# Side-chain changes in a minibinder against a NIPSNAP domain-containing protein

The target is a NIPSNAP domain-containing protein from Actinomycetota.

Target sequence: MAKTTEIWICEGVEGTTRRQQMTRLGEWKKQFLAEAGASAVNIWEGGYGEYAGAWIYAVDFDSAEAFGKSQDKFYANSKSFDDAMEVWQKTPMLKFRGGGLLHHTDI

Starting binder sequence: SEEVVEIFETILKAYERNYELAKKRDLTYLKLRKMHVELLLSQMKKYLEYVKRANIPEDARKRMIKKLKESIKKLEKVLEKVEEKIEEKES

Modelled complex:
């Protein structure tokens, strides 16, 4: 019942454009929805304030258990994750600033 | 509430299990695992401090503190293992 969301706060790599960053975020979104068992992926561009110029990336899972299974798959030598990781490392577009785990409430 | 502590415990179990898989992977995956563990550890420690000050019944506070401290200890052991494995792979 209670969903778990993994949230990442990212910045663009120096020398990359916003469009390159957006394209990479879209590739990662497809990967999570297709292969990692995510129920949703939402992406925000920071407007003003503390997160200005950042990307906020949220991956929803149906439960903490579903999140855990997704992590198992990621580390269990998944070809699809390995292929994606290789592309990500070879041509980096984003750097991680921070993140965390959230649980949804019934409010 | 104690539901948050139960969620932390569920995720801790996943991270303990995930380490057994991650230790077989290359340095990139191990460094990612370290980052995930450090983030969860930070969240648990912040929640522990919140529970110490929260307006909740004392018996619930004691149970939550005990469970959080136990979870933090276990996660610190995972972090230690990940750091040791990273050192092994960095020559």
């Amino acid at each position: 019942m209670a969903k778990t969301t993994e949230i990442w706060i990212c910045e663009g790599v120096e020398g990359t454009t916003r469009r390159q960053q957006m394209t990479r975020l879209g590739e990662w979104k497809k990967q999570f929805l297709a292969e990692a068992g995510a129920s949703a992926v939402n992406i925000w561009e920071g407007g003003y304030g503390e997160y200005a110029g950042a990307w906020i990336y949220a991956v929803d899972f149906d439960s903490a258990e579903a999140f855990g299974k997704s992590q198992d798959k990621f580390y269990a030598n998944s070809k699809s994750f390995d292929d994606a990781m290789e592309v990500w490392q070879k041509t980096p577009m984003l750097k991680f600033r921070g993140g965390g785990l959230l649980h949804h409430t019934d409010i | 509430s104690e539901e948050v502590v139960e969620i932390f415990e569920t995720i801790l179990k996943a991270y303990e299990r995930n380490y057994e898989l991650a230790k077989k992977r290359d340095l990139t995956y191990l460094k990612l695992r370290k980052m995930h563990v450090e983030l969860l550890l930070s969240q648990m420690k912040k929640y522990l401090e919140y529970v110490k000050r929260a307006n909740i019944p004392e018996d619930a506070r004691k149970r939550m503190i005990k469970k959080l401290k136990e979870s933090i200890k276990k996660l610190e052991k995972v972090l230690e293992k990940v750091e040791e494995k990273i050192e092994e792979k960095e020559s």

All complexes described here are computed models, so every binding outcome is a prediction rather than a measurement.

## The central region around target Y75

The first step changes the binder's second helix, H to N at position 36. The histidine rests against target W8 and hydrogen bonds to Q71 and Y75. Predicted binding is essentially unchanged, and the starting design stays. Asparagine keeps the W8 contact and the Q71 bond, while binder R33 also bonds to Q71. The bond from position 36 to Y75 therefore seems dispensable.

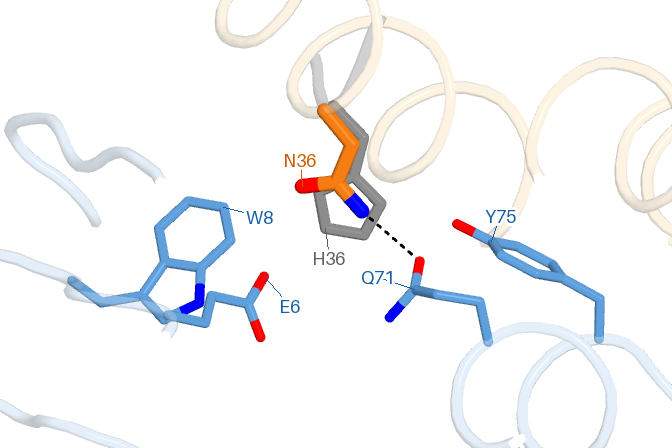
H to N at position 36, with the old side chain gray, the new one orange, and target E6, W8, Q71 and Y75 blue. Only one of the repeated predictions is pictured each time, with dashes for its possible hydrogen bonds; the description keeps to bonds found in a majority of the models.

Step 2 combines N to S at position 18, R to E at position 25 and L to S at position 32. Binder N18 hydrogen bonds to target D72, R25 forms a salt bridge with D82, and L32 touches F74 and M85. The combination is predicted to impair binding severely. No reliable complex emerges, so the cause is uncertain, although a reversed charge near D82 and smaller side chains could both contribute.

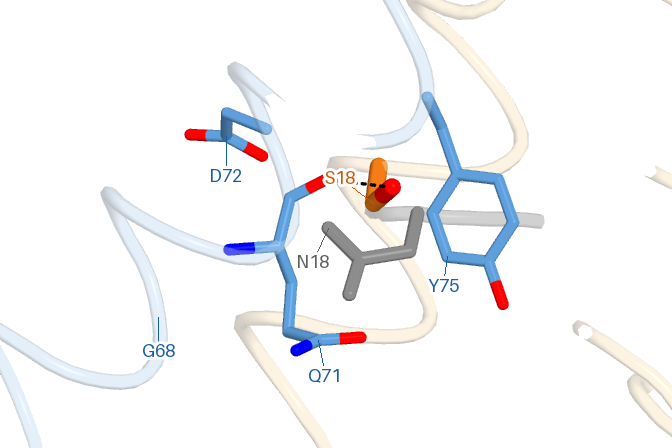
N to S at position 18, beside target G68, Q71, D72 and Y75.

Step 3 is T to H at position 28, where threonine touches and hydrogen bonds to target Q89. The modelled interaction holds about level, and the change is not kept. Histidine preserves the bond and also reaches target M85, a contact that apparently adds little.

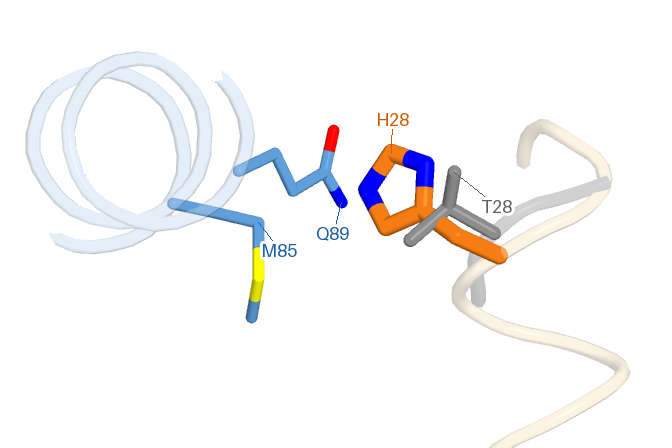
T to H at position 28, with target M85 and Q89.

Step 4 makes a single change, N to L at position 18. Besides bonding to target D72, this asparagine in the first helix lies against Q71 and Y75. The modelled interaction gets much weaker, and the binder cannot be placed with confidence. Leucine is similar in size but its side chain cannot hydrogen bond, which suggests that this site needs a polar group.

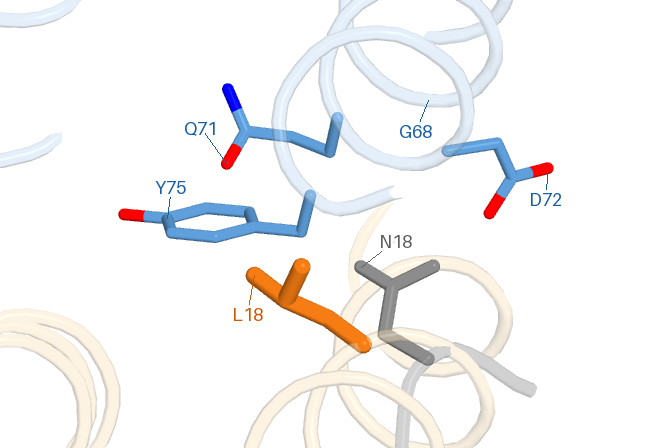
N to L at position 18, near target Q71, D72 and Y75.

## The target's strands and the binder's interhelical turn

Step 5 alters the start of the first helix: V to H at position 4 and I to W at position 7. Both original residues lean on target H103. The pair is predicted to improve binding greatly and becomes part of the best design so far. Binder H4 still meets only H103, which binder E3 now touches too. W7 spreads over target T4, L101, L102 and H103 and hydrogen bonds to T4. Its broad ring across these strands is the likelier source of the gain, though neither change is tested alone.

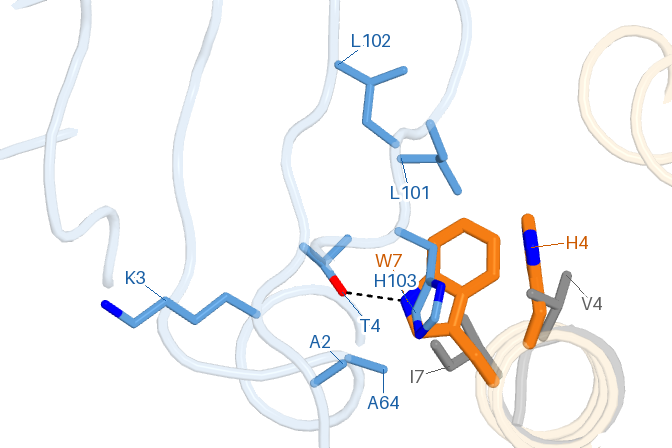
I to W at position 7 and V to H at position 4, with target T4, L101, L102 and H103.

Step 6 pairs Y to E at position 29 with L to F at position 32. Binder Y29 sits against target F74, Y75 and M85 and hydrogen bonds to D82; L32 touches F74, M85 and W88. The modelled interaction becomes far weaker. Both replacements leave this patch, E29 meeting target F81 and F32 meeting W8. Lost nonpolar contact probably matters, compounded by the glutamate's closeness to negatively charged D82.

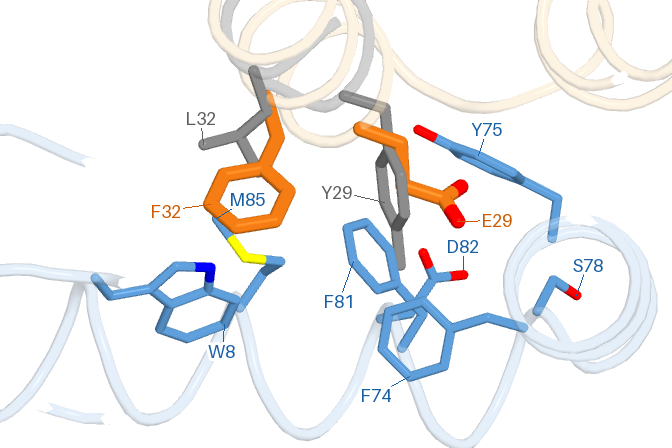
Y to E at position 29 and L to F at position 32, among target W8, F74, F81, D82 and M85.

Step 7 brings Y to S at position 15, A to P at position 22 and Y to M at position 29. Binder Y15 touches target F67, A22 touches Y75, and Y29 covers the patch around F74. These changes are predicted to impair binding heavily, and they leave no trustworthy arrangement to inspect. Removing aromatic rings and putting proline in a helix are both plausible causes.

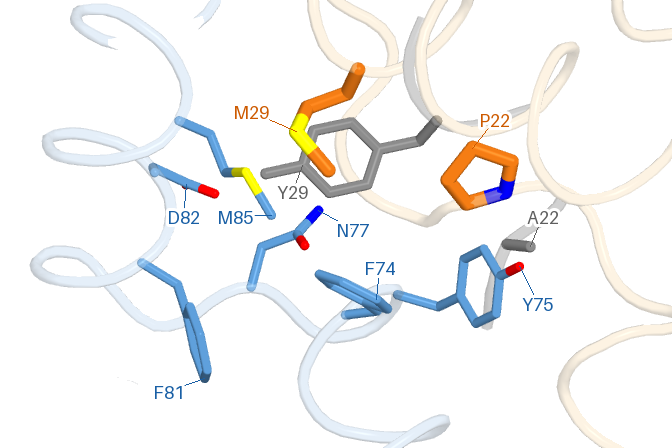
Y to M at position 29 and A to P at position 22, with target F74, Y75, D82 and M85.

In step 8, H to T at position 4 accompanies R to V at position 25. Binder H4 contacts target H103, while R25, in the loop between the helices, engages D82, N77 and the backbone of Y75. The modelled interaction weakens sharply, with no dependable binding geometry. Valine can reproduce neither arginine's salt bridge nor its side-chain hydrogen bonding, which may explain the loss, though position 4 could share in it.

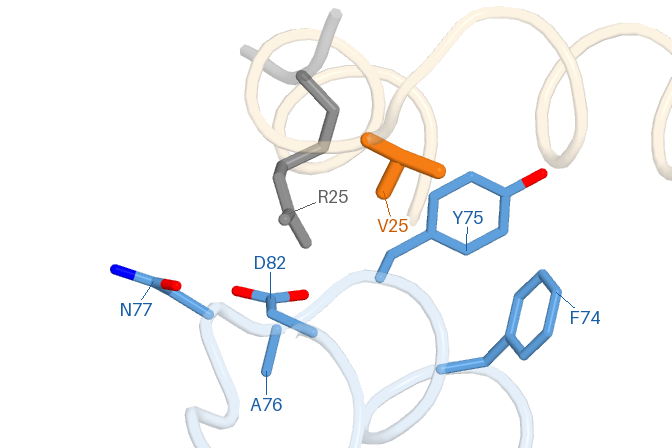
R to V at position 25, near target Y75, N77 and D82.

Step 9 makes H to Y at position 4, T to V at position 10 and H to K at position 36. Beforehand, binder H4 touches target H103, T10 touches A64 and E65, and H36 meets W8, Q71 and Y75. The modelled interaction gets stronger, and all three changes are carried forward. Y4 stays on H103, and V10 lies against target M1 and A64. K36 retains W8 and the Q71 bond while adding a salt bridge to target E6. That charge pairing is an attractive explanation, but its share cannot be separated.

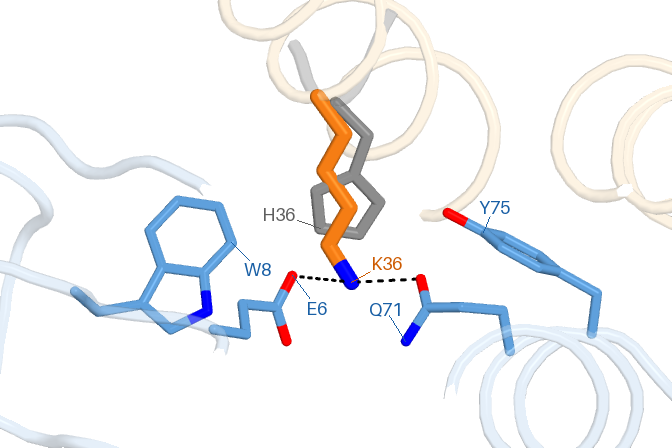
H to K at position 36, with target E6, W8, Q71 and Y75.

## The patch at target F74, Y75 and M85

Step 10 introduces E to Y at position 6, A to L at position 22 and Y to L at position 29. Binder E6 only grazes target M1, A22 touches Y75, and Y29 fills the patch while bonding to D82. The set is predicted to impair binding greatly. Y6 gains a hydrogen bond to target E65, L22 stays on Y75, and L29 keeps the nonpolar neighbors without the D82 bond. Binder W7 and V10 lose target M1. Leucine may be a poor substitute for the ring at position 29, or the other changes may displace the first helix.

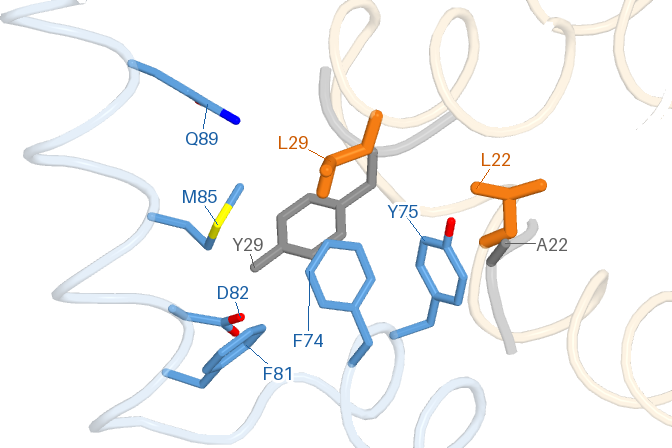
Y to L at position 29 and A to L at position 22, beside target F74, Y75, D82 and M85.

Step 11 consists of Y to H at position 4, next to target H103, and Y to F at position 29, which removes the hydroxyl bonded to target D82. Predicted binding stays about the same, so the best design so far is retained. H4 still touches H103, and F29 contacts F74, Y75, D82 and M85. Unless the changes offset each other, the ring at position 29 appears to matter more than its hydroxyl.

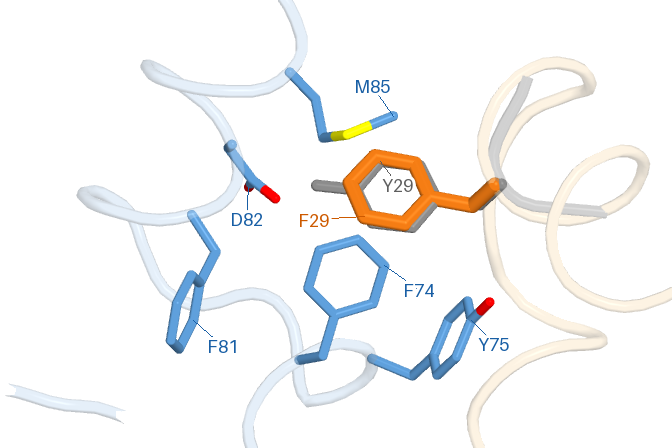
Y to F at position 29, with target F74, Y75, F81, D82 and M85.

Step 12 combines W to Q at position 7, A to V at position 22 and Y to W at position 29. Binder W7 spans target M1, T4 and L101 through H103, while A22 and Y29 both adjoin Y75. The modelled interaction gets weaker. Q7 hydrogen bonds to H103 and keeps M1, but gives up T4, L101 and L102. V22 remains on Y75, and W29 occupies the patch, reaching F81 but lacking the D82 bond. Reduced coverage of the strands is a likely contributor.

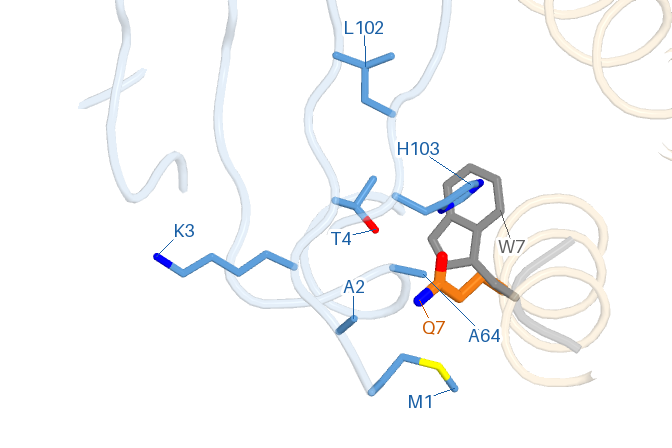
W to Q at position 7, near target M1, T4, L102 and H103.

## Along the binder's helices and loop

Step 13 is N to H at position 18 together with Q to D at position 43. Binder N18 touches target Q71 and bonds to D72, and Q43 bonds to the backbone of L101. The pair is predicted to impair binding. H18 keeps the D72 bond and adds one to the backbone of target G68, whereas D43 scarcely reaches L101. The shorter aspartate may be responsible, or histidine may fit less well than its contacts imply.

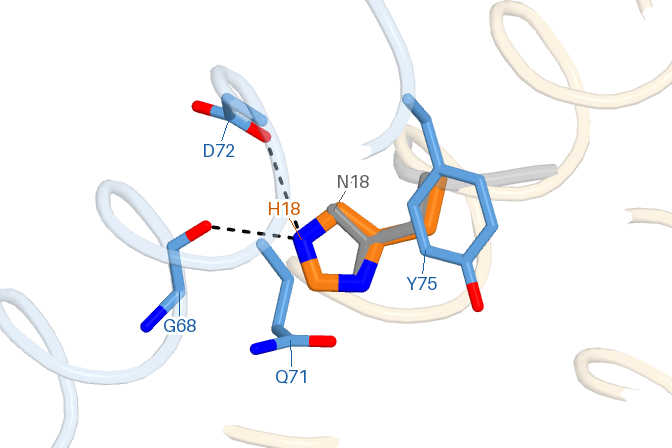
N to H at position 18, among target G68, Q71, D72 and Y75.

Step 14 makes L to A at position 21 and R to Y at position 25. Binder L21 lies over target D72 and Y75; R25 pairs with D82 and bonds to the backbone of Y75 and A76. A weaker modelled interaction results. Tyrosine maintains the backbone bonds but has no charge for D82, and alanine hardly meets Y75. Either deficit could account for the decline.

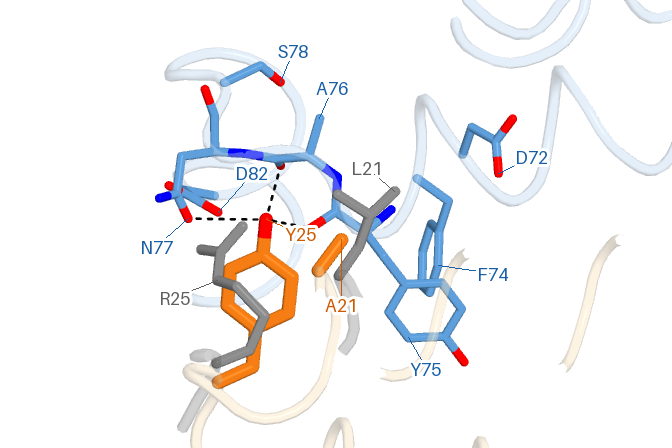
R to Y at position 25 and L to A at position 21, with target D72, Y75, A76 and D82.

Step 15 brings V to F at position 10, M to I at position 35 and L to G at position 40. Binder V10 touches target M1 and A64, M35 touches W8 and F96, and L40 just brushes L101. The modelled interaction gets far weaker. F10 trades M1 for E65, I35 loses F96 and most contact with W8, and binder L39 also leaves W8. Thinner coverage there probably hurts, and glycine, which makes no lasting target contact, may destabilize the second helix.

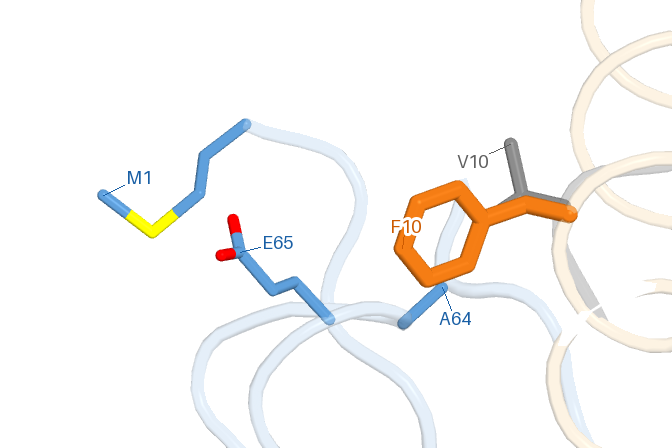
V to F at position 10, beside target M1, A64 and E65.

Step 16 introduces W to S at position 7, N to Q at position 18 and Y to A at position 29. The old residues respectively cover the target's strands near H103, bond to D72 and fill the F74 patch. Together the changes are predicted to impair binding severely. Q18 still bonds to D72, but S7 retains only H103 and A29 only Y75. Loss of the large rings is the most plausible reason.

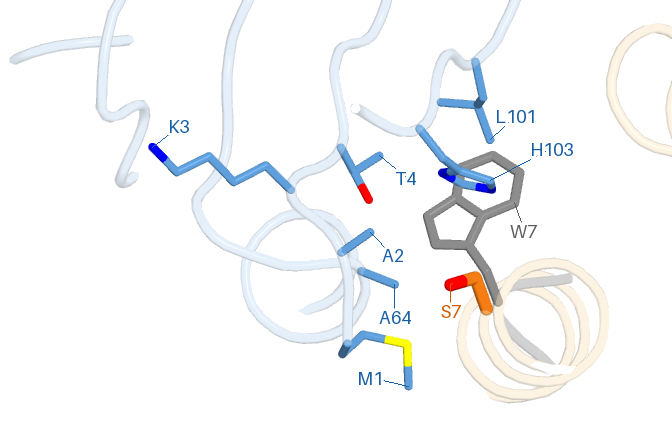
W to S at position 7, with target M1, T4, L101 and H103.

Step 17 pairs Y to I at position 4, which contacts target H103, with R to E at position 25, which engages D82 and the backbone of Y75 and A76. The modelled interaction weakens. I4 keeps its contact, but E25 has no stable partner, consistent with repulsion from D82. Binder K24 takes over the salt bridge, apparently without fully compensating.

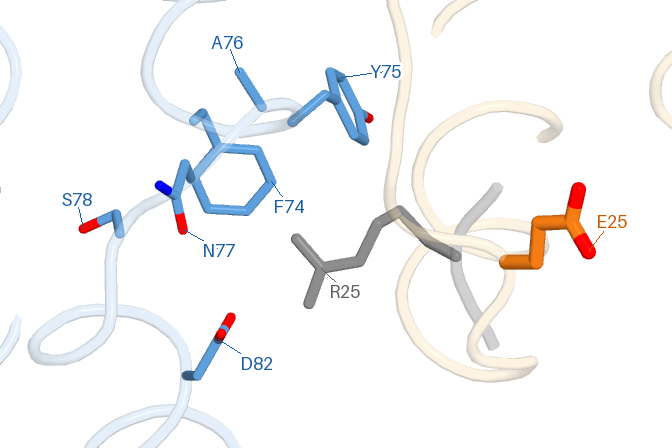
R to E at position 25, near target Y75, A76, N77 and D82.

## The surface around target W8 and Q71

Step 18 makes V to I at position 10 and K to F at position 36. Binder V10 touches target M1 and A64, while K36 lies along W8 and bonds to E6 and Q71. The pair is predicted to impair binding. I10 keeps its neighbors and adds target E65. F36 rests against E6, W8 and F96 but offers neither salt bridge nor hydrogen bond, so a nonpolar ring probably suits this partly charged site poorly.

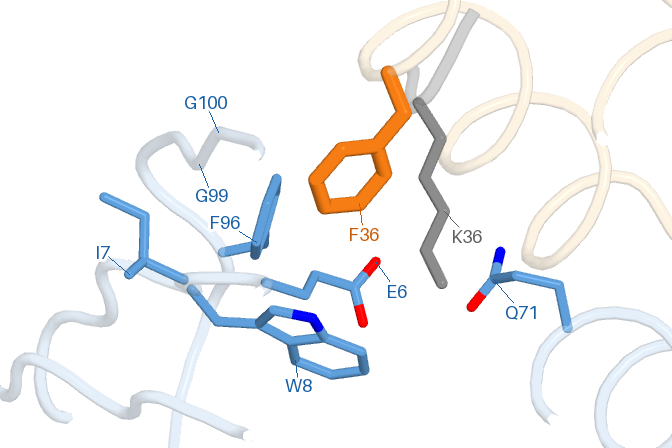
K to F at position 36, among target E6, W8, Q71 and F96.

Step 19 is R to F at position 33, where arginine lies against target Y75 and hydrogen bonds to both Q71 and Y75. The change is predicted to improve binding and is kept. F33 contacts Y75 without those bonds, while binder N18 gains a bond to Q71 and Y29 gains one to the backbone of target D82. An aromatic ring may be a better neighbor for Y75, and removing arginine may free Q71 for N18.

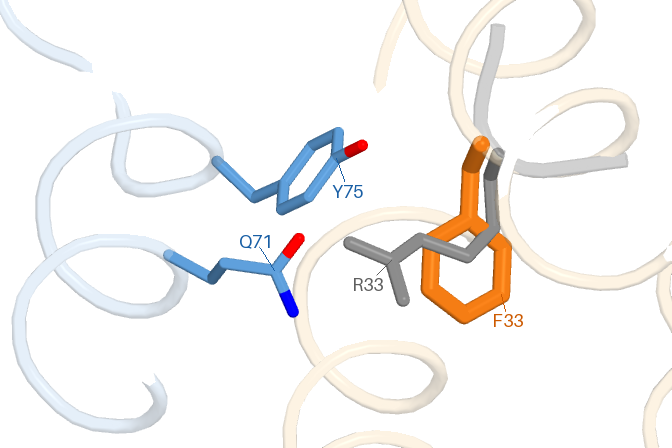
R to F at position 33, with target Q71 and Y75.

## The interface as a whole

The best design overall carries Y4, W7, V10, F33 and K36, accumulated in steps 5, 9 and 19, and is predicted to bind far more strongly than the starting design.

Its sequence: SEEYVEWFEVILKAYERNYELAKKRDLTYLKLFKMKVELLLSQMKKYLEYVKRANIPEDARKRMIKKLKESIKKLEKVLEKVEEKIEEKES

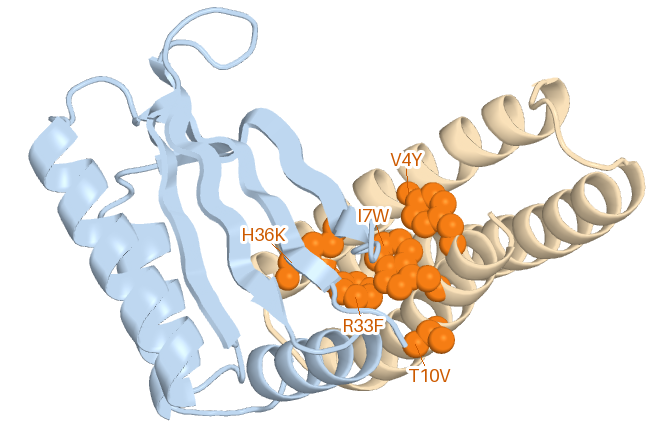
The final complex, with the target pale blue, the binder pale orange and side chains that differ from the start as orange spheres.

The predictions favor aromatic binder residues at three sites: tryptophan at position 7 across target T4 and L101 through H103, tyrosine or phenylalanine at position 29 against F74, Y75 and M85, and phenylalanine at position 33 beside Y75. They also favor complementary partners for the target's acidic residues: asparagine at position 18 for D72, arginine at position 25 for D82 and lysine at position 36 for E6. Single changes support the choices at positions 18 and 33; the others are inferred from combinations.

Binder L21, L32, M35 and Q43 supply supporting contacts that seem worth keeping, while positions 4 and 28 tolerate some variation. The models disfavor leucine at position 18, along with combinations that strip the ring from position 7 or 29, place an acid near target D82, put phenylalanine against target E6, or introduce proline or glycine into a binder helix.